User: The target is an ISL3 family transposase from Roseburia, possibly just one domain of it: MCNCMDEVLEKMCGMENIEQVLPPIEVISERAYLEFTVKEKGKKRERKLPVLLSRCPFCGEPYDEKKKS
The starting antibody Fv is: VH: EVQLVESGGGLIQPGGSLRLSCAASGLTVSSYGMHWVRQAPGKGLEWVSVLYTNGNTNYADSVKGRFTISRNNSKNTLYLQMNSLRAEDTAIYYCARNRFFRLASWGQGTLVTVSS VL: DIQMTQSPSSVSASVGDRVTITCRASQGIYTQLAWYQQKPGKAPQLLIYAATNLQSGVPPRFSGSGSGTDFTLTITSLQPEDFASYYCQQANNGRSWTFGGGTKVEIK

In silico complex, binder last:
């Protein structure tokens, strides 16, 4: 598993004008996600739908589990 | 599996110096923020220091100017150089790996006793 | 600096009891709070992260709640292996790292 998101968060922590960072990481799988706004049939309100990525959006490495060396 | 193994603790007189080591396996120490956390006997956890991947460091006020965090990437080892030791530095010292602002992996600790 | 006020400092309870531990941050931290369990003579272990999410392998009797400044760890049916100390922790986005004072849970 790569560390790209950890490095991005560290860089954001170094920016003086940023008070809090809420990373787009699904906490159980530790995968990055994209968030869609959807309107469901028969519902009045929109909702947020996170879609997990299969690869890191920064380096392209797959999120699948592999044997470690 | 991530393993962190601390060593270098022992008995030292006040004013002395000691270097702690944290040998890592299953992770590359230069790829993550790495921390030292201590716990005085019978007391709670106290954060001590962090070394980030870019080399930036930070320290608790109680240890600034006396302690230095560092790493040796070829040995995959984190260090804590402790100078001008005081009795209140007596504690078990843990190393830990940062993941997304939490300490997900911990070593078992090494005891430092500062006593006359 | 963000101070973490944790209470109670200790609790004595029986197997099967519900135990509630609270942490209060001196300023808002959204849901960026972790809970750790430390059994006697052992290193701490991550129990809950992002205020509500159980670390892999943690039994469902543990739960976390809260956001902003007030956070709660709950054990819904205390078991003998839950005799431990519990700590909350915030990181102020990596700028400062603060633990609560701890709560010792004693099983009668």
């Amino acid at each position: 598993m790569c560390n790209c998101m950890d490095e991005v968060l560290e860089k954001m922590c170094g920016m003086e004008n940023i008070e809090q960072v809420l990373p787009p990481i699904e906490v159980i799988s530790e995968r990055a996600y994209l968030e869609f706004t959807v309107k469901e049939k028969g519902k009045k309100r929109e909702r947020k739908l996170p879609v997990l990525l299969s690869r890191c959006p920064f380096c392209g490495e797959p999120y699948d589990e592999k044997k470690k060396s | 599996e991530v393993q962190l193994v601390e060593s270098g603790g022992g008995l030292i007189q006040p004013g002395g110096s000691l270097r702690l080591s944290c040998a890592a396996s299953g992770l590359t120490v230069s790829s993550y923020g790495m921390h030292w956390v201590r716990q005085a006997p019978g007391k709670g956890l106290e954060w001590v220091s962090v070394l980030y991947t870019n080399g930036n460091t930070n320290y608790a006020d109680s240890v600034k100017g006396r302690f230095t965090i560092s790493r040796n990437n070829s040995k995959n080892t984190l260090y804590l150089q402790m100078n001008s030791l005081r009795a209140e530095d007596t504690a078990i010292y843990y190393c830990a790996r940062n993941r997304f602002f939490r300490l997900a992996s911990w070593g078992q600790g090494t005891l430092v006793t500062v006593s006359s | 600096d963000i101070q973490m006020t944790q209470s109670p400092s200790s609790v004595s309870a029986s197997v099967g009891d519900r135990v509630t531990i609270t942490c209060r941050a001196s300023q808002g931290i959204y849901t960026q709070l972790a809970w750790y369990q430390q059994k006697p003579g052992k290193a701490p272990q991550l129990l809950i992260y992002a205020a509500t999410n159980l670390q892999s392998g943690v039994p469902p009797r543990f739960s976390g709640s809260g956001s902003g400044t007030d956070f709660t760890l709950t054990i819904t049916s205390l078991q003998p292996e839950d005799f431990a100390s519990y700590y909350c922790q915030q990181a102020n986005n990596g700028r400062s790292w603060t633990f609560g004072g701890g709560t010792k849970v004693e099983i009668k």
What site are we looking at?

Reply: It lies within the target's first thirty residues: a helix from about M5 to C13 and the loops on either side, mixing acidic and hydrophobic side chains. The starting antibody cannot be placed on the target with confidence. All structures and binding effects here are computed, not measured.

HC and LC mark the antibody's heavy and light chains, with numbering sequential along each chain. Every trial builds on the best design so far, the incumbent, and is compared with it.

User: What does HC F101→Y, in CDR-H3, do in the first trial?

Reply: The modelled interface deteriorates. Tyrosine adds a hydroxyl to the ring, but neither version has a reliable pose, so contacts cannot explain the loss. The starting design stays.

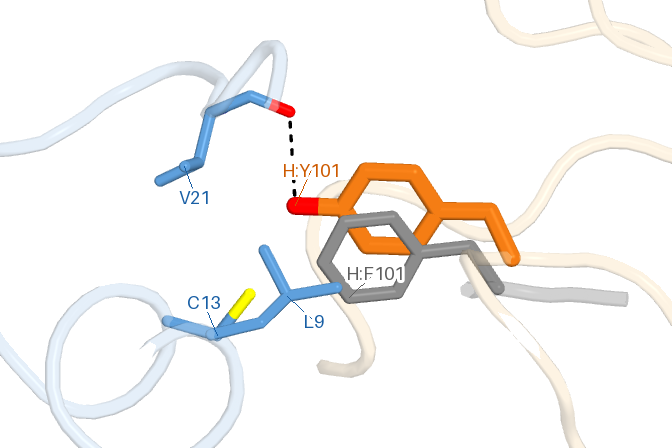
HC F101→Y near target L9, C13 and V21, with the old side chain gray, the new one orange and target residues blue. Throughout, dashed lines are the polar contacts of just the one model drawn; the text counts only contacts that most of the models share.

User: What about HC S31→L with HC G33→Y, in CDR-H1?

Reply: The pair is expected to reduce affinity and is dropped. Both substitutions put bulk where there was little, but with the pose still unresolved, no particular clash can be blamed.

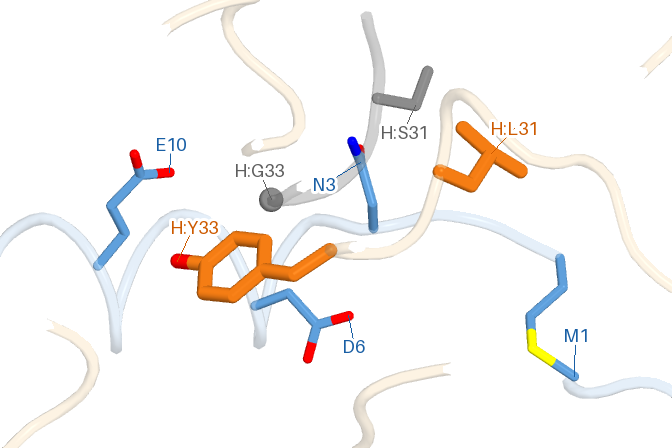
HC S31→L and G33→Y with target M1, N3, D6 and E10.

User: And HC Y52→W in CDR-H2, together with LC Q32→R in CDR-L1?

Reply: The modelled interaction gets weaker. One substitution enlarges a ring and the other adds positive charge. Placement remains uncertain and the cause unclear, so the start is still the incumbent.

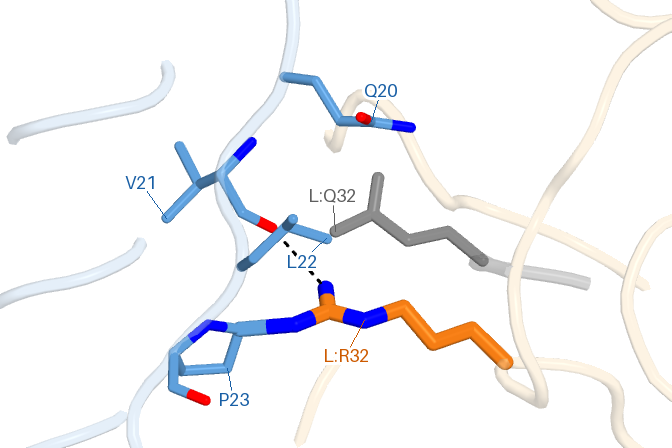
LC Q32→R beside target Q20, V21, L22 and P23.

User: Suppose we try LC Q32→E with LC S96→L, in CDR-L3?

Reply: The modelled interface improves, and both are carried forward. A credible pose now emerges, with LC E32 resting against target L22, presumably through the carbon portion of its side chain. LC L96 makes no consistent target contact, though it could shape its loop. Neither substitution can be credited separately.

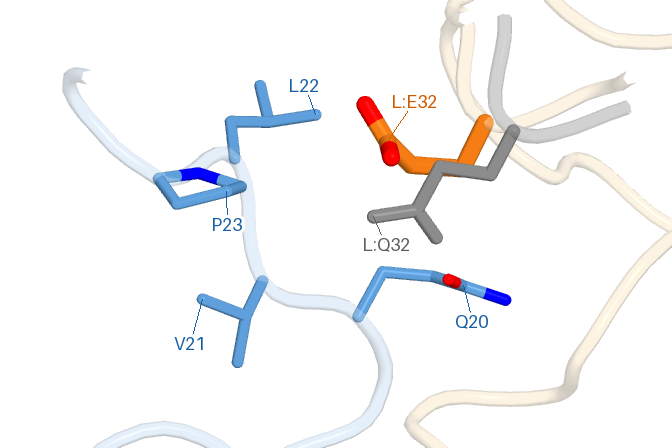
LC Q32→E beside target Q20, V21, L22 and P23.

User: What happens with HC Y32→L, LC G94→E and LC R95→E?

Reply: They are expected to reduce affinity sharply, and all are discarded. In the incumbent, HC Y32 lies against target N3, and LC G94 grazes target C13. LC R95 contacts C13 too, and hydrogen-bonds to the target backbone at C13, M15 and I18.

The variant has no dependable pose. Arginine can donate hydrogen bonds to backbone carbonyls near a helix end, while glutamate's side chain cannot. That loss, plus new negative charge near an acidic surface, is a plausible cause, though no substitution is isolated.

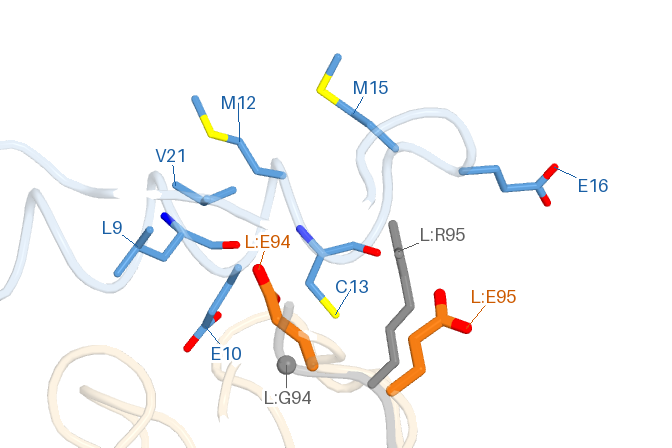
LC G94→E and R95→E, laid onto the earlier design's pose, near target M12, C13, M15 and E16.

User: How does HC N98→S, in CDR-H3, fare alone?

Reply: The modelled interaction weakens and the pose becomes uncertain, so asparagine stays. HC N98 only brushes target D6, which hardly explains the result. It may help support the loop.

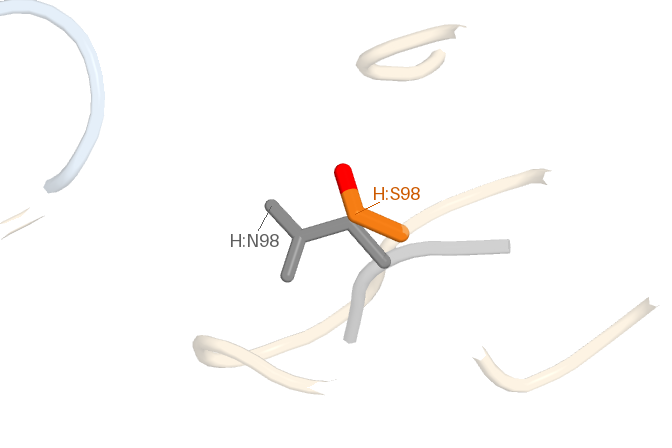
HC N98→S, with no target residue close enough to be drawn.

User: Back in CDR-L3, what about LC N93→S with LC G94→F?

Reply: The modelled interface deteriorates, and the pair is not kept. LC N93 hydrogen-bonds to the target backbone at M12 and I18 and sits against target E19 and Q20. The variant cannot be reliably placed. Serine may be too short to span those backbone groups, or phenylalanine may crowd the spot where glycine skims target C13.

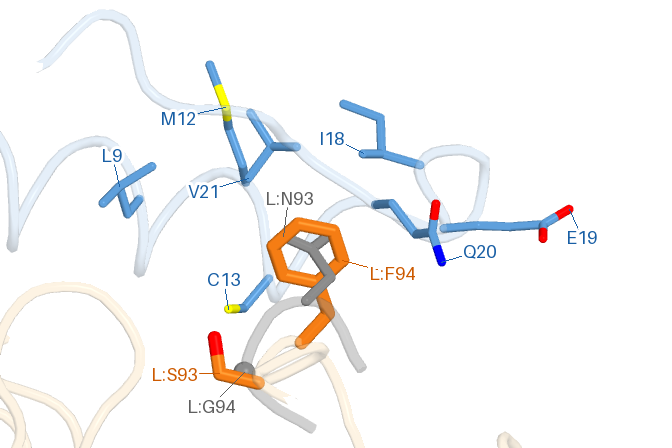
LC N93→S and G94→F near target M12, C13, I18, E19 and Q20.

User: What comes of HC A104→V in CDR-H3, plus LC Y49→W in the framework?

Reply: This combination is expected to enhance affinity and becomes the incumbent. HC position 104 has no stable target contact with either residue. LC W49 keeps tyrosine's contact with target V27 but gives up its hydrogen bond to the target I28 backbone, so that bond appears dispensable.

Elsewhere, the HC N54 backbone gains a hydrogen bond to target E10, while LC Y30 loses contact with target L22. These shifts don't reveal which substitution helps.

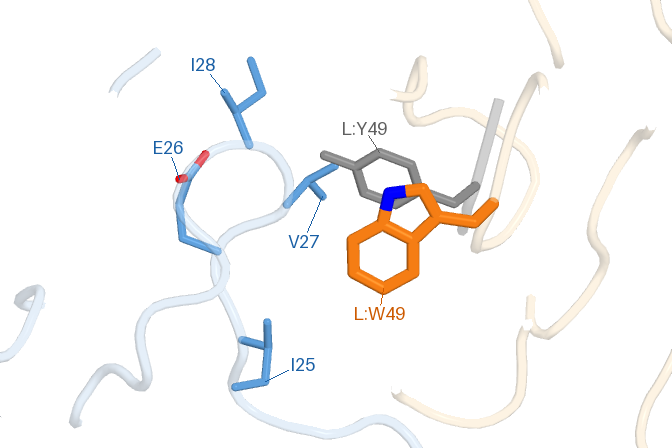
LC Y49→W beside target I25, E26, V27 and I28.

User: What if HC F100→W and HC F101→R, in CDR-H3, come with LC I29→L in CDR-L1?

Reply: The modelled interaction gets much weaker, and the incumbent stands. HC F100 nestles among target M5, D6, L9, I25 and E30, with its backbone hydrogen-bonded to D6. HC F101 leans on target L9, while LC I29 is only marginally in contact with target Q20.

No trustworthy pose survives. Tryptophan may overfill the space, and arginine puts charge against a hydrophobic residue, but these effects cannot be separated.

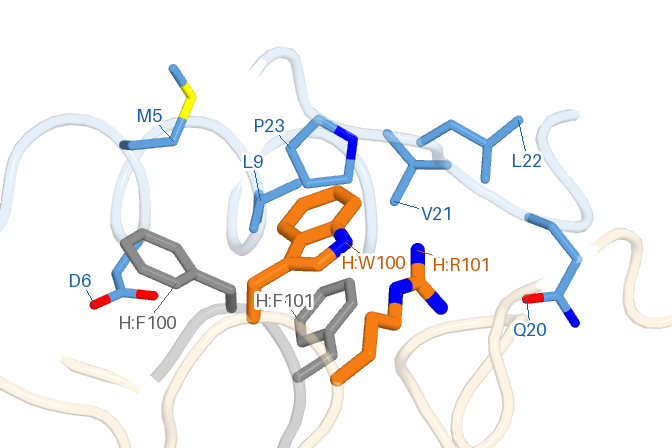
HC F100→W and F101→R, laid onto the earlier design's pose, near target M5, D6, L9 and V21.

User: And LC W49→I by itself?

Reply: The modelled interface improves greatly, and isoleucine is carried forward. It contacts target V27 just as tryptophan does, so an aromatic ring is unnecessary there.

HC R99 gains a hydrogen bond to target N3 and contact with target E30, and LC Y30 recovers target L22, although LC N93 loses its bond to the target I18 backbone. The smaller hydrophobic side chain may let the whole antibody settle more closely.

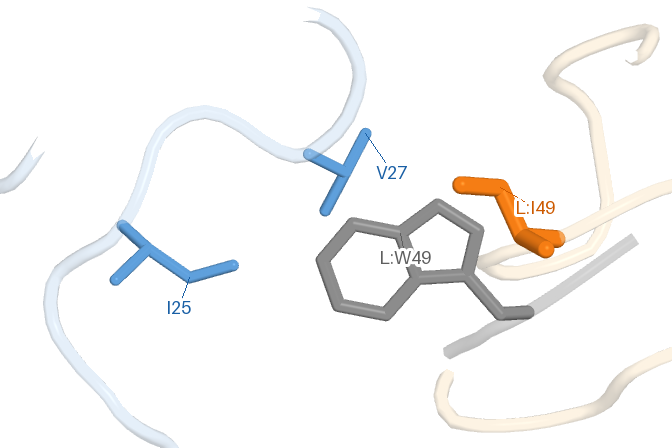
LC W49→I beside target I25 and V27.

User: What does HC F100→H do?

Reply: The modelled interface is essentially unchanged, so the incumbent keeps phenylalanine. Histidine touches the same target residues, M5, D6, L9, I25 and E30, and retains the backbone hydrogen bond to D6. HC R99 loses its bond to target N3. This partly hydrophobic, partly acidic pocket seems to accept either compact ring.

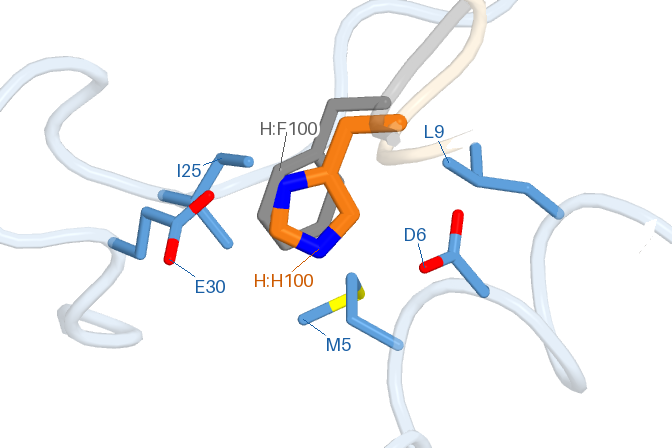
HC F100→H among target M5, D6, L9, I25 and E30.

User: Now combine HC F100→H with HC R102→Y and LC I49→L.

Reply: Together they are expected to enhance affinity, and all three enter the incumbent. Their own contacts hardly change: HC H100 occupies the same pocket, HC Y102 grazes target V27 as arginine does, and LC L49 stays against V27.

LC N93 regains its bond to the target I18 backbone and adds contact with target V21, while HC Y32 and HC R99 lose their links to target N3. Since histidine alone is neutral, the gain probably involves one or both of the other substitutions.

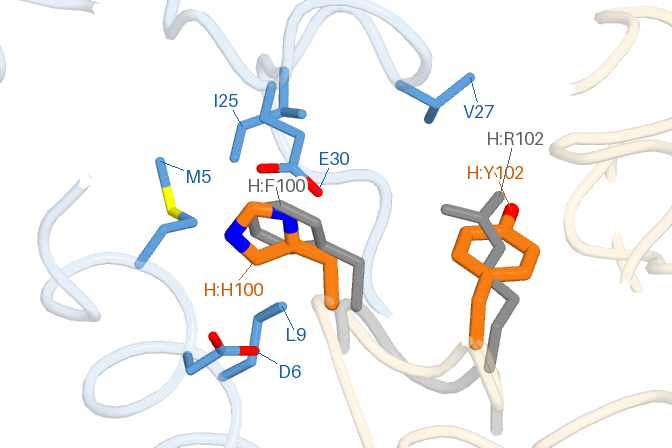
HC F100→H and R102→Y with target M5, D6, L9, I25, V27 and E30.

User: What about HC R99→S with HC F101→P?

Reply: A large drop in affinity is predicted, so neither is retained. HC R99 forms salt bridges with target D6 and E30 and hydrogen-bonds to the target C2 backbone, while HC F101 covers target L9. The variant's placement is unreliable. Serine lacks arginine's reach and charge, and proline removes a ring and constrains the loop; either could be responsible.

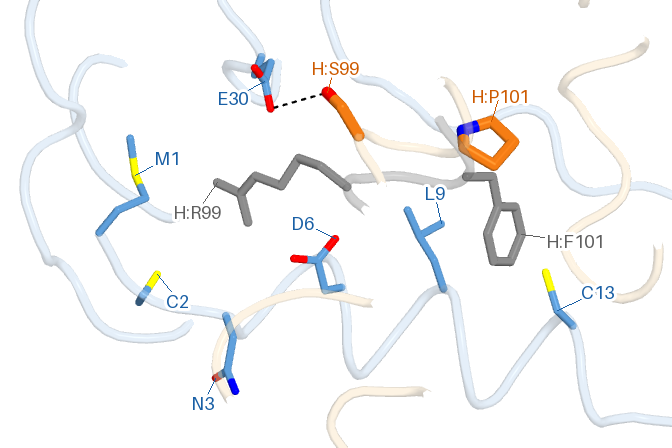
HC R99→S and F101→P near target C2, D6, L9 and E30.

User: How does LC N92→Y, in CDR-L3, turn out?

Reply: The modelled interaction gets weaker, and asparagine stays. LC N92 lightly touches target E19 and Q20, whereas tyrosine presses against Q20. HC F101 also gains contact with target C13 and V21.

However, LC N93 loses its bonds to the target backbone at M12 and I18, and HC H100 loses target L9. The bulky ring seems to shift the fit, trading well-placed hydrogen bonds for less useful packing.

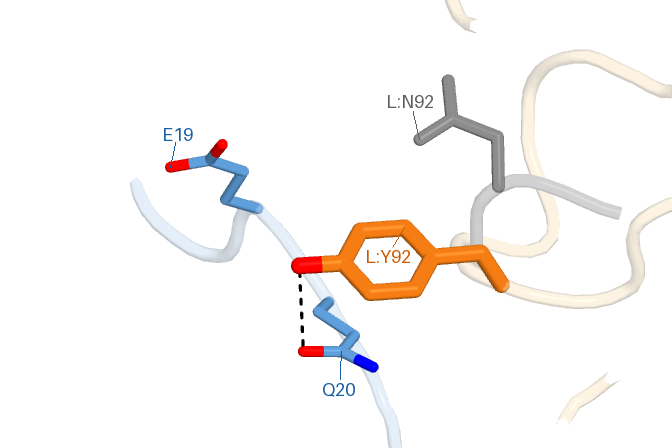
LC N92→Y beside target E19 and Q20, with the old binder laid onto the new pose.

User: And HC N54→L in CDR-H2, with LC I29→W and LC Y30→D in CDR-L1?

Reply: The modelled interface deteriorates badly, and the set is dropped. HC L54 keeps the backbone bond to target E10 and adds contact with target K11. LC W29 engages target Q20 more fully than isoleucine does, while LC D30 keeps target L22 but loses tyrosine's contact with Q20.

HC F101 and LC N93 pick up target C13, but N93 loses its hydrogen bonds to target M12 and Q20 and its contact with target V21. Disturbing LC N93 again may matter, though no single substitution can be blamed.

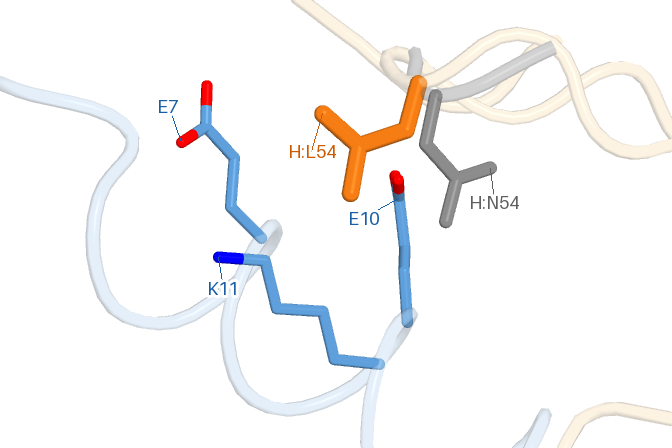
HC N54→L near target E7, E10 and K11.

User: Which design is best overall, and what does this target want?

Reply: The best carries HC F100→H, R102→Y and A104→V, with LC Q32→E, Y49→L and S96→L. Its modelled interaction is far stronger than the start's, and its pose is confident.
Its sequence is: VH: EVQLVESGGGLIQPGGSLRLSCAASGLTVSSYGMHWVRQAPGKGLEWVSVLYTNGNTNYADSVKGRFTISRNNSKNTLYLQMNSLRAEDTAIYYCARNRHFYLVSWGQGTLVTVSS VL: DIQMTQSPSSVSASVGDRVTITCRASQGIYTELAWYQQKPGKAPQLLILAATNLQSGVPPRFSGSGSGTDFTLTITSLQPEDFASYYCQQANNGRLWTFGGGTKVEIK

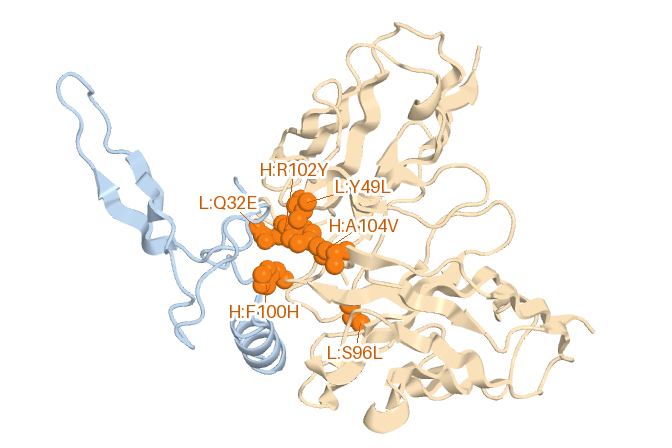
The final complex, with the target pale blue, the binder pale orange and side chains that differ from the start shown as orange spheres.

The predictions favor a long, positive HC R99 between target D6 and E30, a compact ring such as histidine or phenylalanine at HC 100, and hydrophobic HC F101 over target L9. HC Y52, T53 and N54 meet target E10 through packing and hydrogen bonds.

On the light chain, they favor the hydrogen-bond donors LC N93 and R95 along the target backbone from M12 to I18, LC Y30 and E32 against target Q20 and L22, and an aliphatic residue at LC 49 against target V27.

They disfavor tryptophan at LC 49 relative to isoleucine, tyrosine at LC 92 and serine at HC 98. With less certainty, since the evidence comes from combined substitutions, they also argue against removing either anchoring arginine, putting charge or proline at HC 101, or adding bulk that unsettles LC N93.